The most distinctive residue at this site is a tyrosine. It sits in a loop of the target, and side chains from three different strands of the binder meet it. The target is an NADH:ubiquinone oxidoreductase intermediate-associated protein 30 domain-containing protein from Bacteria, and the binder is a small designed protein of 84 residues. No laboratory measurements stand behind what follows: the structures and the binding effects alike are computational predictions.

Target sequence: MEAKAVYDFSENASLRNWRVIDDGVMGGISQGSLRINFEGHGVFSGYVSLENYGGFSSIRYNTKPINVSGYDYISIRVYGDNKDYQLRIKSDYYDKHVYSKSFFVKNEWQEISIPLGQMKPQFRGRMLRMKNFNDKSIVEIGILIGNKVEENFTLFIDSISLK
Starting binder sequence: EKETFEIKVGEDTVDLTVIYDKKTKLYTETLFDDENNVERTIKAESIKIEVSEDGKLTIETTYKYNGKLKTVKNTFDKDGIYIN

Predicted complex (target, then binder):
């Protein structure tokens, strides 16, 4: 089965289905942003502060259900800053938990393929004792940085696909 | 060594966990952010917790940031919904 495109920043002029979600709701001061650069890459960048219960920045893509049947991996083509990020997915709009997997991004272009079956259920920042992701569809994809340190970050994202 | 306190308000509301470390004399205060699926943690010099008669939870936390003490106040309604 050929790879299935989920989102390609170079083919989109608008980020309307993406949201930047920082830690400000309880007074955190982390600031993230998402833009498309002139090469057609998404640029997720900003600053993570630990002040006032802070410690994360994230971007989220919400869409109509994406059928993942027949695919084993969610893949992202990224250029990082030698930091850890979390990939998060939701299978149902009403679920309170997310499925997540951490990944490290080197300061180079790379394709990171995460087995869907290795994505672990998480609620309130804690791993649940539930089966890993085993659903037919995805309704949300997120990328989060929250390494419990104060840091500047920059992540370039070319594309997201299923393989 | 370490003493743990937990406060639960409602079913879909904030849980508060406070761990006091006798060696560092600091409190580790953890709130849960259900919307963003994260723990929110602060290391505090002191913490005041008040529960009003109508169930409002107020947490006043004093912590050190860049060498200076700061105090922040977070309030949750009787259903555990964050107000400010």

The tyrosine is target Tyr53. In the starting design, binder Glu29, Leu31, Arg40, Ile42 and Thr61 all reach it, and target Met26, Asn52 and Phe56 offer further surface to the binder. A second region is positively charged: target Lys96, Arg124 and Arg126 meet binder Asp12, Asp15, Asp34 and Glu39. Here too, binder Asn37 hydrogen-bonds to the target's backbone and pairs, backbone to backbone, with target Gly125. Each step below changes the current lead, which at first is the starting design, and a substitution is kept only if predicted binding improves.

What is modeled in the first step is Glu39 to Asp together with Phe76 to Leu, and the pair appears to impair predicted binding to the target severely, so the starting design remains the current lead. Glu39, on binder strand 4, forms a salt bridge with target Arg126, while Phe76, on strand 6, rests against target Met26. The variant has no dependable placement on the target, so its new contacts cannot be read. Aspartate keeps the charge but is shorter, which may weaken its reach to the arginine; the pair leaves the blame undivided.

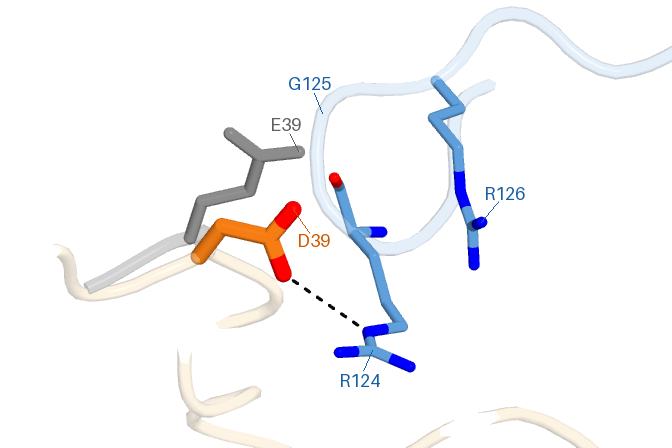
Close-up of binder Glu39 to Asp, with the old side chain in gray, the new one in orange, and target Arg124, Gly125 and Arg126 in blue. Only one of the repeated predictions is pictured each time, with dashes for its possible hydrogen bonds; some don't hold up in repeat predictions, and the text doesn't count them.

Flagging Tyr65 to Val with Tyr82 to Lys: predicted binding is probably far looser than the current lead's, and neither substitution is kept. Tyr65, on strand 5, hydrogen-bonds to target Ser49 and Glu150 and lies along Glu51 and Glu150. Tyr82, on strand 7, covers target Val25 and Met26. Again the model finds no trustworthy pose. Lysine puts a charge where an aromatic ring covered nonpolar side chains, a plausible cost, though valine's lack of a hydrogen-bonding group could matter as much.

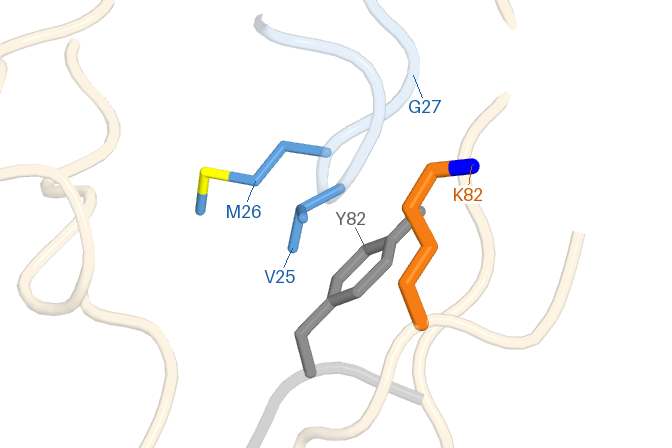
Close-up of binder Tyr82 to Lys beside target Val25, Met26 and Gly27.

When Glu29 to Val is introduced into the current lead, predicted binding to the target improves, and the variant becomes the new lead. Glu29, on strand 3, both hydrogen-bonds to target Tyr53 and lies against it; Val29 keeps only the second contact. Nearby, Thr61 now also rests on Tyr53 and Glu39 touches Gly125, while Tyr63 loses its contact with Glu51 and Tyr65 its hydrogen bond to Ser49. A likely reason is that an uncharged, nonpolar side chain suits the face of an aromatic ring better than a carboxylate does.

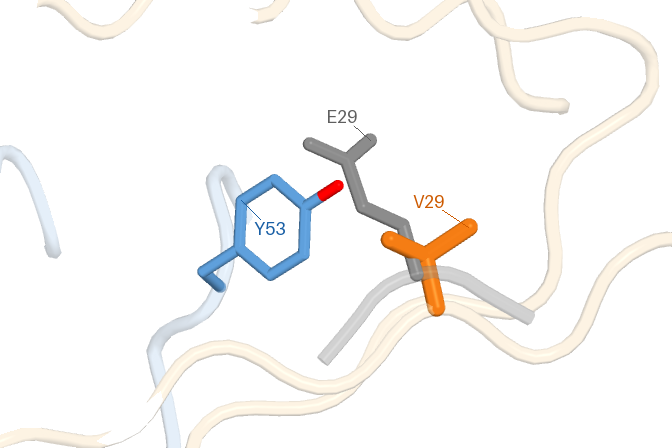
Close-up of binder Glu29 to Val beside target Tyr53.

Ile42 to Leu combined with Val72 to Ile seems to enhance predicted affinity, and both substitutions carry forward. Ile42, on strand 4, touches target Asn52 and Tyr53; Leu42 keeps only Tyr53. Val72, on strand 6, touches Asn52, and the larger Ile72 reaches Tyr53 as well. The added nonpolar contact with the tyrosine may account for the gain, but the two changes are not tested apart.

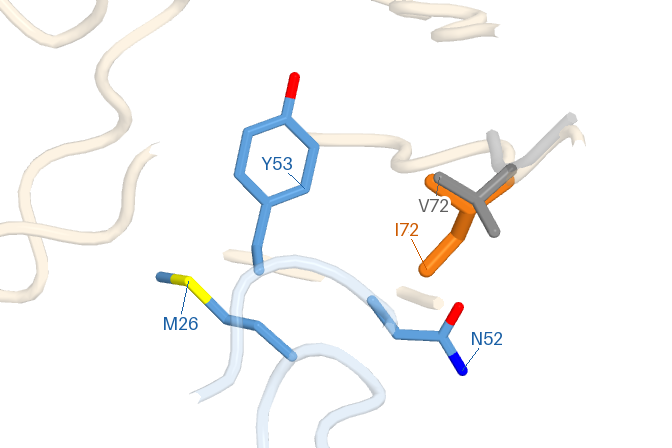
Close-up of binder Val72 to Ile beside target Met26, Asn52 and Tyr53.

If the binder takes on Tyr63 to Arg, its predicted engagement with the target will likely be badly impaired, and the lead stands. Tyr63, on strand 5, hydrogen-bonds to both the side chain and the backbone of target Asn52. Arg63 holds no lasting contact. Thr61 also lets go of Tyr53, and Tyr65 of its contact with Glu150, while Leu42 gains Asn52 and Tyr82 a hydrogen bond to the backbone of Val25. Losing the hydrogen bonds to Asn52 is the simplest explanation; the nearby negative charge of target Glu51 evidently does not hold the arginine in place.

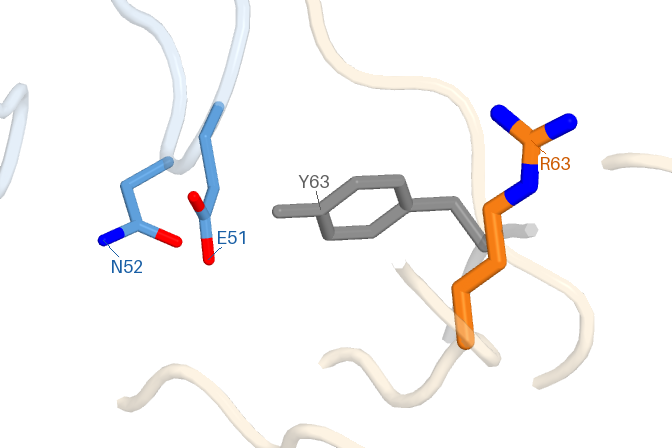
Close-up of binder Tyr63 to Arg beside target Glu51 and Asn52.

What is modeled next is Val29 to Ala with Asn36 to Gly, and it appears to impair predicted binding to the target severely; the lead is unchanged. Val29 rests on target Tyr53. Asn36, in a loop, lies against target Phe56, hydrogen-bonds to Arg60 through its side chain, and hydrogen-bonds to Arg88 through its backbone. No reliable pose emerges for the variant. Both substitutions trim side chains that touch the target, and either loss could be responsible.

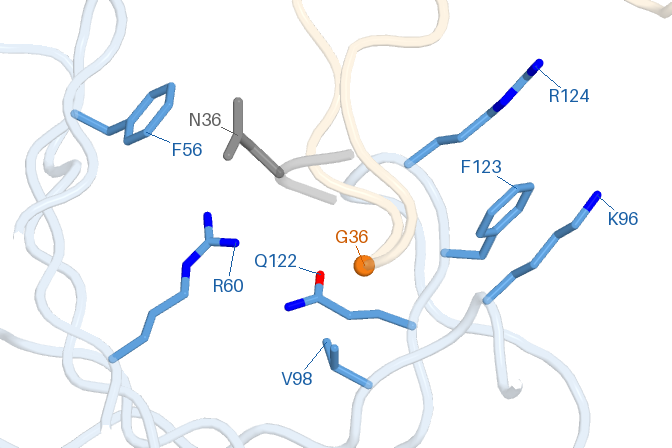
Close-up of binder Asn36 to Gly, laid onto the earlier design's pose, beside target residues including Phe56, Arg60 and Lys96.

Flagging Asp34 to Glu with Arg40 to Asn: predicted binding is probably much looser than the current lead's, and neither is adopted. In its loop, Glu34 retains everything Asp34 had, namely contact with target Phe123 and Arg124 and a salt bridge to Arg124. On strand 4, Arg40 touches target Asp23, Met26 and Tyr53 and hydrogen-bonds to the backbone of Asp23 and Tyr53. Asn40 keeps the Tyr53 interactions and touches Gly54, but loses Asp23 and Met26. Elsewhere, Asn37 leaves Phe123, while Asn74 gains Tyr53 and Tyr82 gains Gly27. Suspicion falls on the shorter side chain at position 40, without proof.

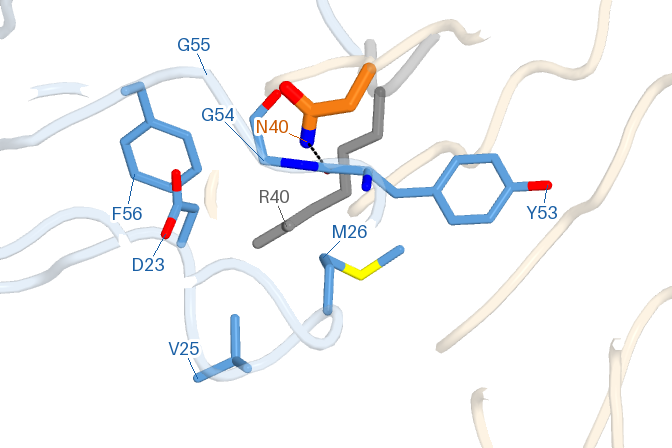
Close-up of binder Arg40 to Asn beside target residues including Asp23, Met26, Tyr53 and Gly54.

When Phe32 to His and Lys70 to Arg are introduced into the current lead, predicted binding to the target declines sharply, and the lead holds. Phe32, on strand 3, lies against target Arg124 and Arg126. His32 does too, and adds hydrogen bonds to Arg126 and to the backbone of Arg124. On strand 6, Lys70 has a salt bridge with target Glu51, whereas Arg70 finds no stable partner; Asn37 also leaves Phe123. The lost salt bridge may contribute, but these contacts do not fully explain so large a drop.

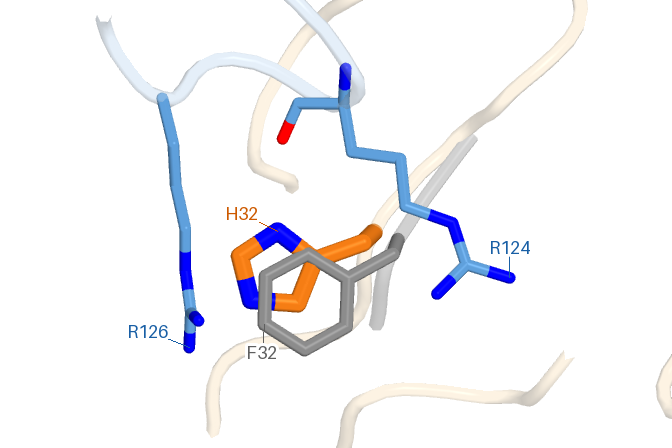
Close-up of binder Phe32 to His beside target Arg124 and Arg126.

Glu39 to Ile with Ile72 to Phe seems to diminish predicted affinity greatly, and the lead stays put. Glu39 bridges to target Arg126 and touches Gly125; Ile72 touches Asn52 and Tyr53. The variant cannot be placed with confidence. Isoleucine has no charge to offer Arg126, a probable cost, but the bulkier phenylalanine at 72 may share the fault.

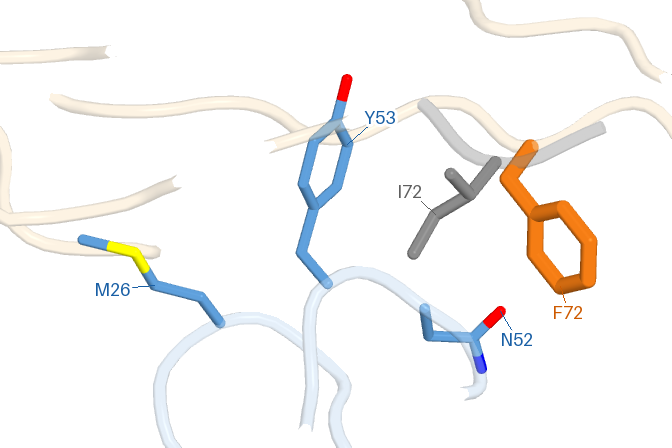
Close-up of binder Ile72 to Phe, laid onto the earlier design's pose, beside target Met26, Asn52 and Tyr53.

If the binder takes on Asp34 to Lys, its predicted engagement with the target will likely be impaired, plainly though not drastically, and the substitution is dropped. The salt bridge to target Arg124 disappears, along with the contact with Phe123, and Lys34 only grazes Lys96. Phe32 loses Arg126, and Asn37 loses both Phe123 and its backbone pairing with Gly125. Tested alone, this points to charge: a positive side chain is poorly suited to a positive patch.

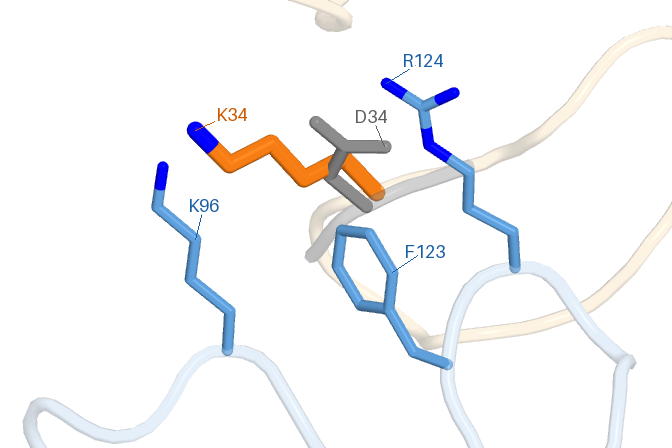
Close-up of binder Asp34 to Lys beside target Lys96, Phe123 and Arg124.

What is modeled now is Glu35 to Arg with Asn37 to Ser, and it appears to impair predicted binding to the target severely, leaving the lead as it was. Glu35, in a loop, is only marginally near target Arg60; Arg35 hydrogen-bonds to Arg60 through its backbone but sits close to target Arg19, like charge to like. On strand 4, Ser37 keeps its backbone bonds to Arg88 and Gly125 and its side-chain bond to the backbone of Arg124. It exchanges the backbone of Lys96 for that of Gln122 and loses contact with Val98 and Phe123. Arg40 also releases Asp23, and Asn74 the backbone of Met26. Serine's smaller size may explain the lost contacts, but the steps are not separated.

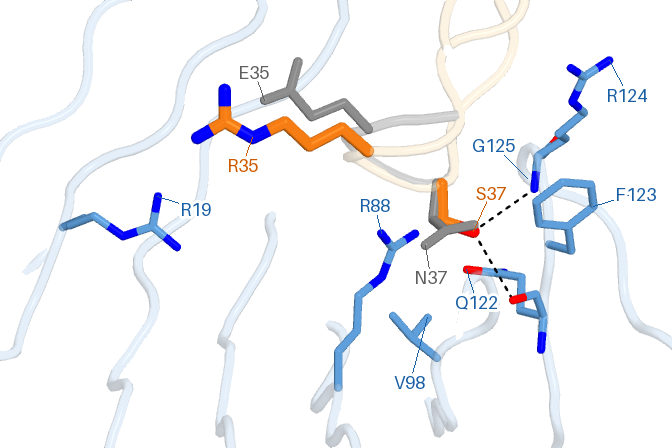
Close-up of binder Asn37 to Ser and Glu35 to Arg beside target residues including Arg19, Val98, Phe123 and Arg124.

Flagging Val14 to Ala with Tyr82 to Trp: predicted binding is probably tighter than the current lead's, and both substitutions join the lead. Val14, in a loop, is barely in range of target Arg124; Ala14 hydrogen-bonds to it through its backbone. Trp82 covers the same Val25 and Met26 that Tyr82 did. Asn37 gains a backbone hydrogen bond to Gln122, while Asp15 loses its salt bridge with Arg124 and Asn74 its bond to the backbone of Met26. Tryptophan's larger aromatic surface may help, but the credit cannot be assigned.

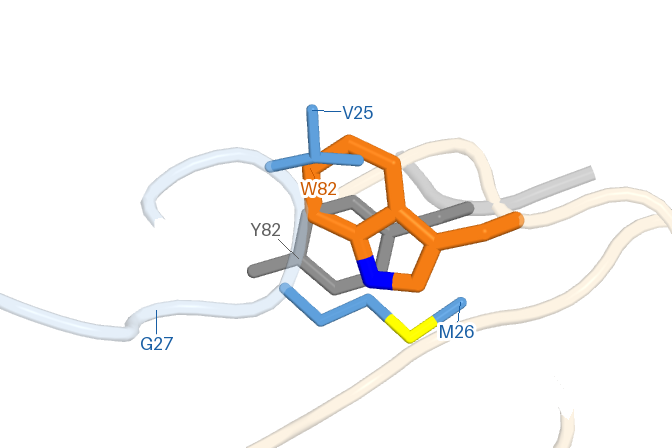
Close-up of binder Tyr82 to Trp beside target Val25, Met26 and Gly27.

When Leu31 to Met and Glu39 to Ile are introduced into the current lead, predicted binding to the target declines sharply, and neither is retained. Leu31, on strand 3, touches target Met26 and Tyr53, and Glu39 contacts and bridges to Arg126. In the variant the whole binder shifts to a different pose: Met31 has no lasting contact and Ile39 meets Pro65 instead. Removing the charge that pairs with Arg126 may loosen the original placement, though Met31 could also contribute.

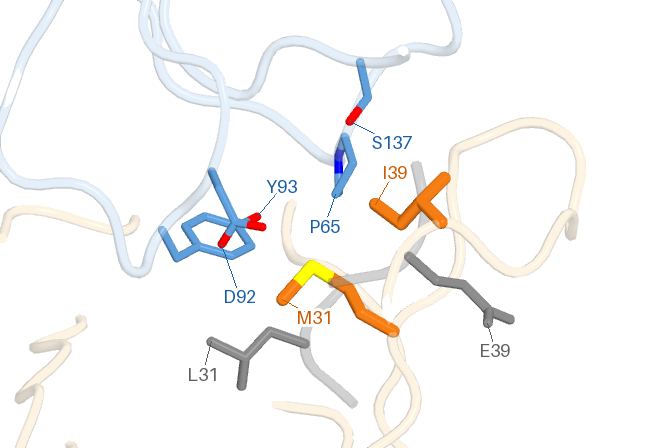
Close-up of binder Glu39 to Ile and Leu31 to Met, with the old binder laid onto the new pose, beside target Pro65, Asp92, Tyr93 and Ser137.

Phe32 to Lys seems to diminish predicted affinity greatly, and the lead keeps its phenylalanine. Phe32 lies against target Arg124 and Arg126; with lysine there, no dependable pose is found. Since this is a single substitution, the effect belongs to position 32, and repulsion between lysine and the two arginines is a reasonable inference.

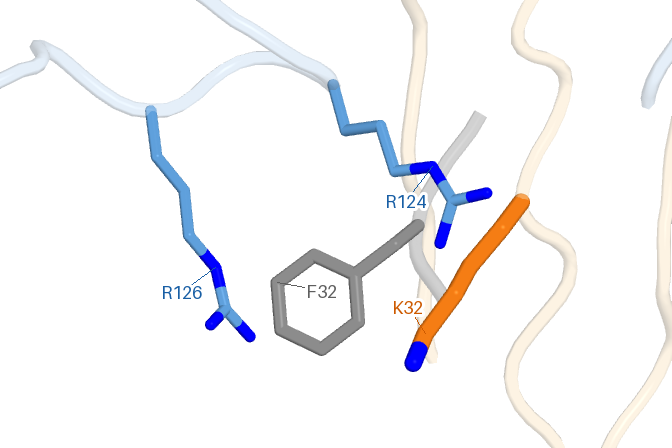
Close-up of binder Phe32 to Lys beside target Arg124 and Arg126.

If the binder takes on Asp34 to Lys with Trp82 to Glu, its predicted engagement with the target will likely be impaired, again plainly, and the lead is kept. Lys34 still touches target Phe123 but gives up Arg124. Glu82 merely skirts Gly24 and Val25, where Trp82 covered Val25 and Met26. Asp12 and Asp15 regain salt bridges with Lys96 and Arg124, and Arg40 touches Gly54, but Ala14 and Asn37 lose backbone hydrogen bonds to Arg124 and Gln122, and Asp33 leaves Met26. The lost charge pairing at 34 is a likely cause, with an unknown share due to position 82.

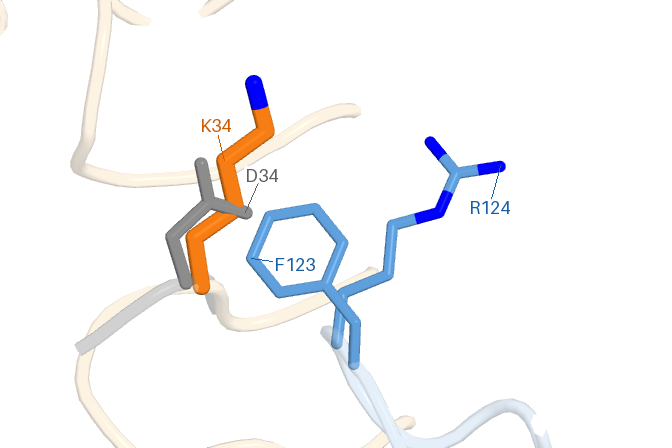
Close-up of binder Asp34 to Lys beside target Phe123 and Arg124.

What is modeled here is Tyr65 to Asp, and it appears to impair predicted binding to the target, by a plain margin; the substitution is rejected. Tyr65 touches target Glu51 and Glu150 and hydrogen-bonds to Glu150. Asp65 loses Glu150 and sits close to Glu51, while Tyr63 loses its bond to the backbone of Asn52. Negative charge beside negative charge is the probable reason.

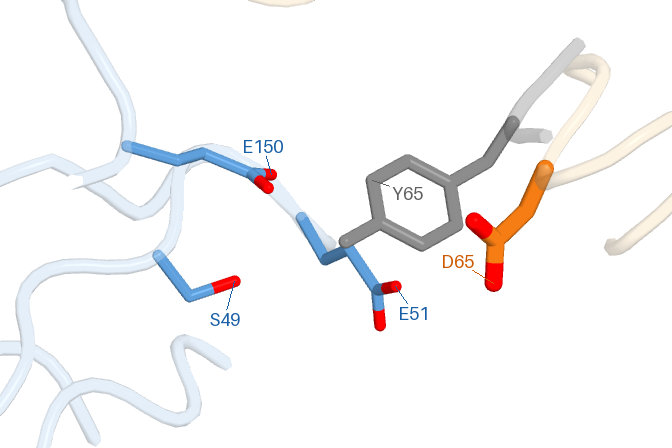
Close-up of binder Tyr65 to Asp beside target Ser49, Glu51 and Glu150.

The overall best is therefore the lead carrying Val14 to Ala, Glu29 to Val, Ile42 to Leu, Val72 to Ile and Tyr82 to Trp. It is predicted to bind far better than the starting design, though whether it binds in reality is unknown.

Final binder sequence: EKETFEIKVGEDTADLTVIYDKKTKLYTVTLFDDENNVERTLKAESIKIEVSEDGKLTIETTYKYNGKLKTIKNTFDKDGIWIN

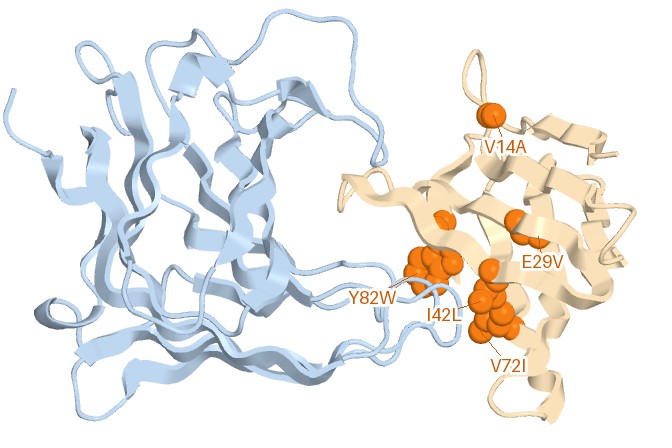
The whole final complex, with the target in pale blue, the binder in pale orange, and the side chains that differ from the start shown as orange spheres.

What this target wants, as far as the predictions favor anything, is a nonpolar cover over Tyr53 and matched charge around it. Binder position 29 has the clearest evidence: valine is favored over glutamate. Leucine at 42 and isoleucine at 72 fit the same pattern, but were gained together. Position 82 appears to want a broad aromatic over Val25 and Met26; lysine and glutamate both fare badly there, though always in company.

Toward Arg124 and Arg126, the predictions favor a negative side chain at 34 and an aromatic one at 32, and they speak against lysine at either. Glutamate at 39 is best left alone, since every variant containing a change there falls far behind, though none isolates it. Near Glu51 and Glu150, position 65 favors tyrosine over aspartate, and position 63 favors tyrosine, with its hydrogen bonds to Asn52, over arginine. Asn36, Asn37, Arg40 and Lys70 make polar contacts that seem worth keeping, but they were changed only alongside other residues, so that advice is more tentative.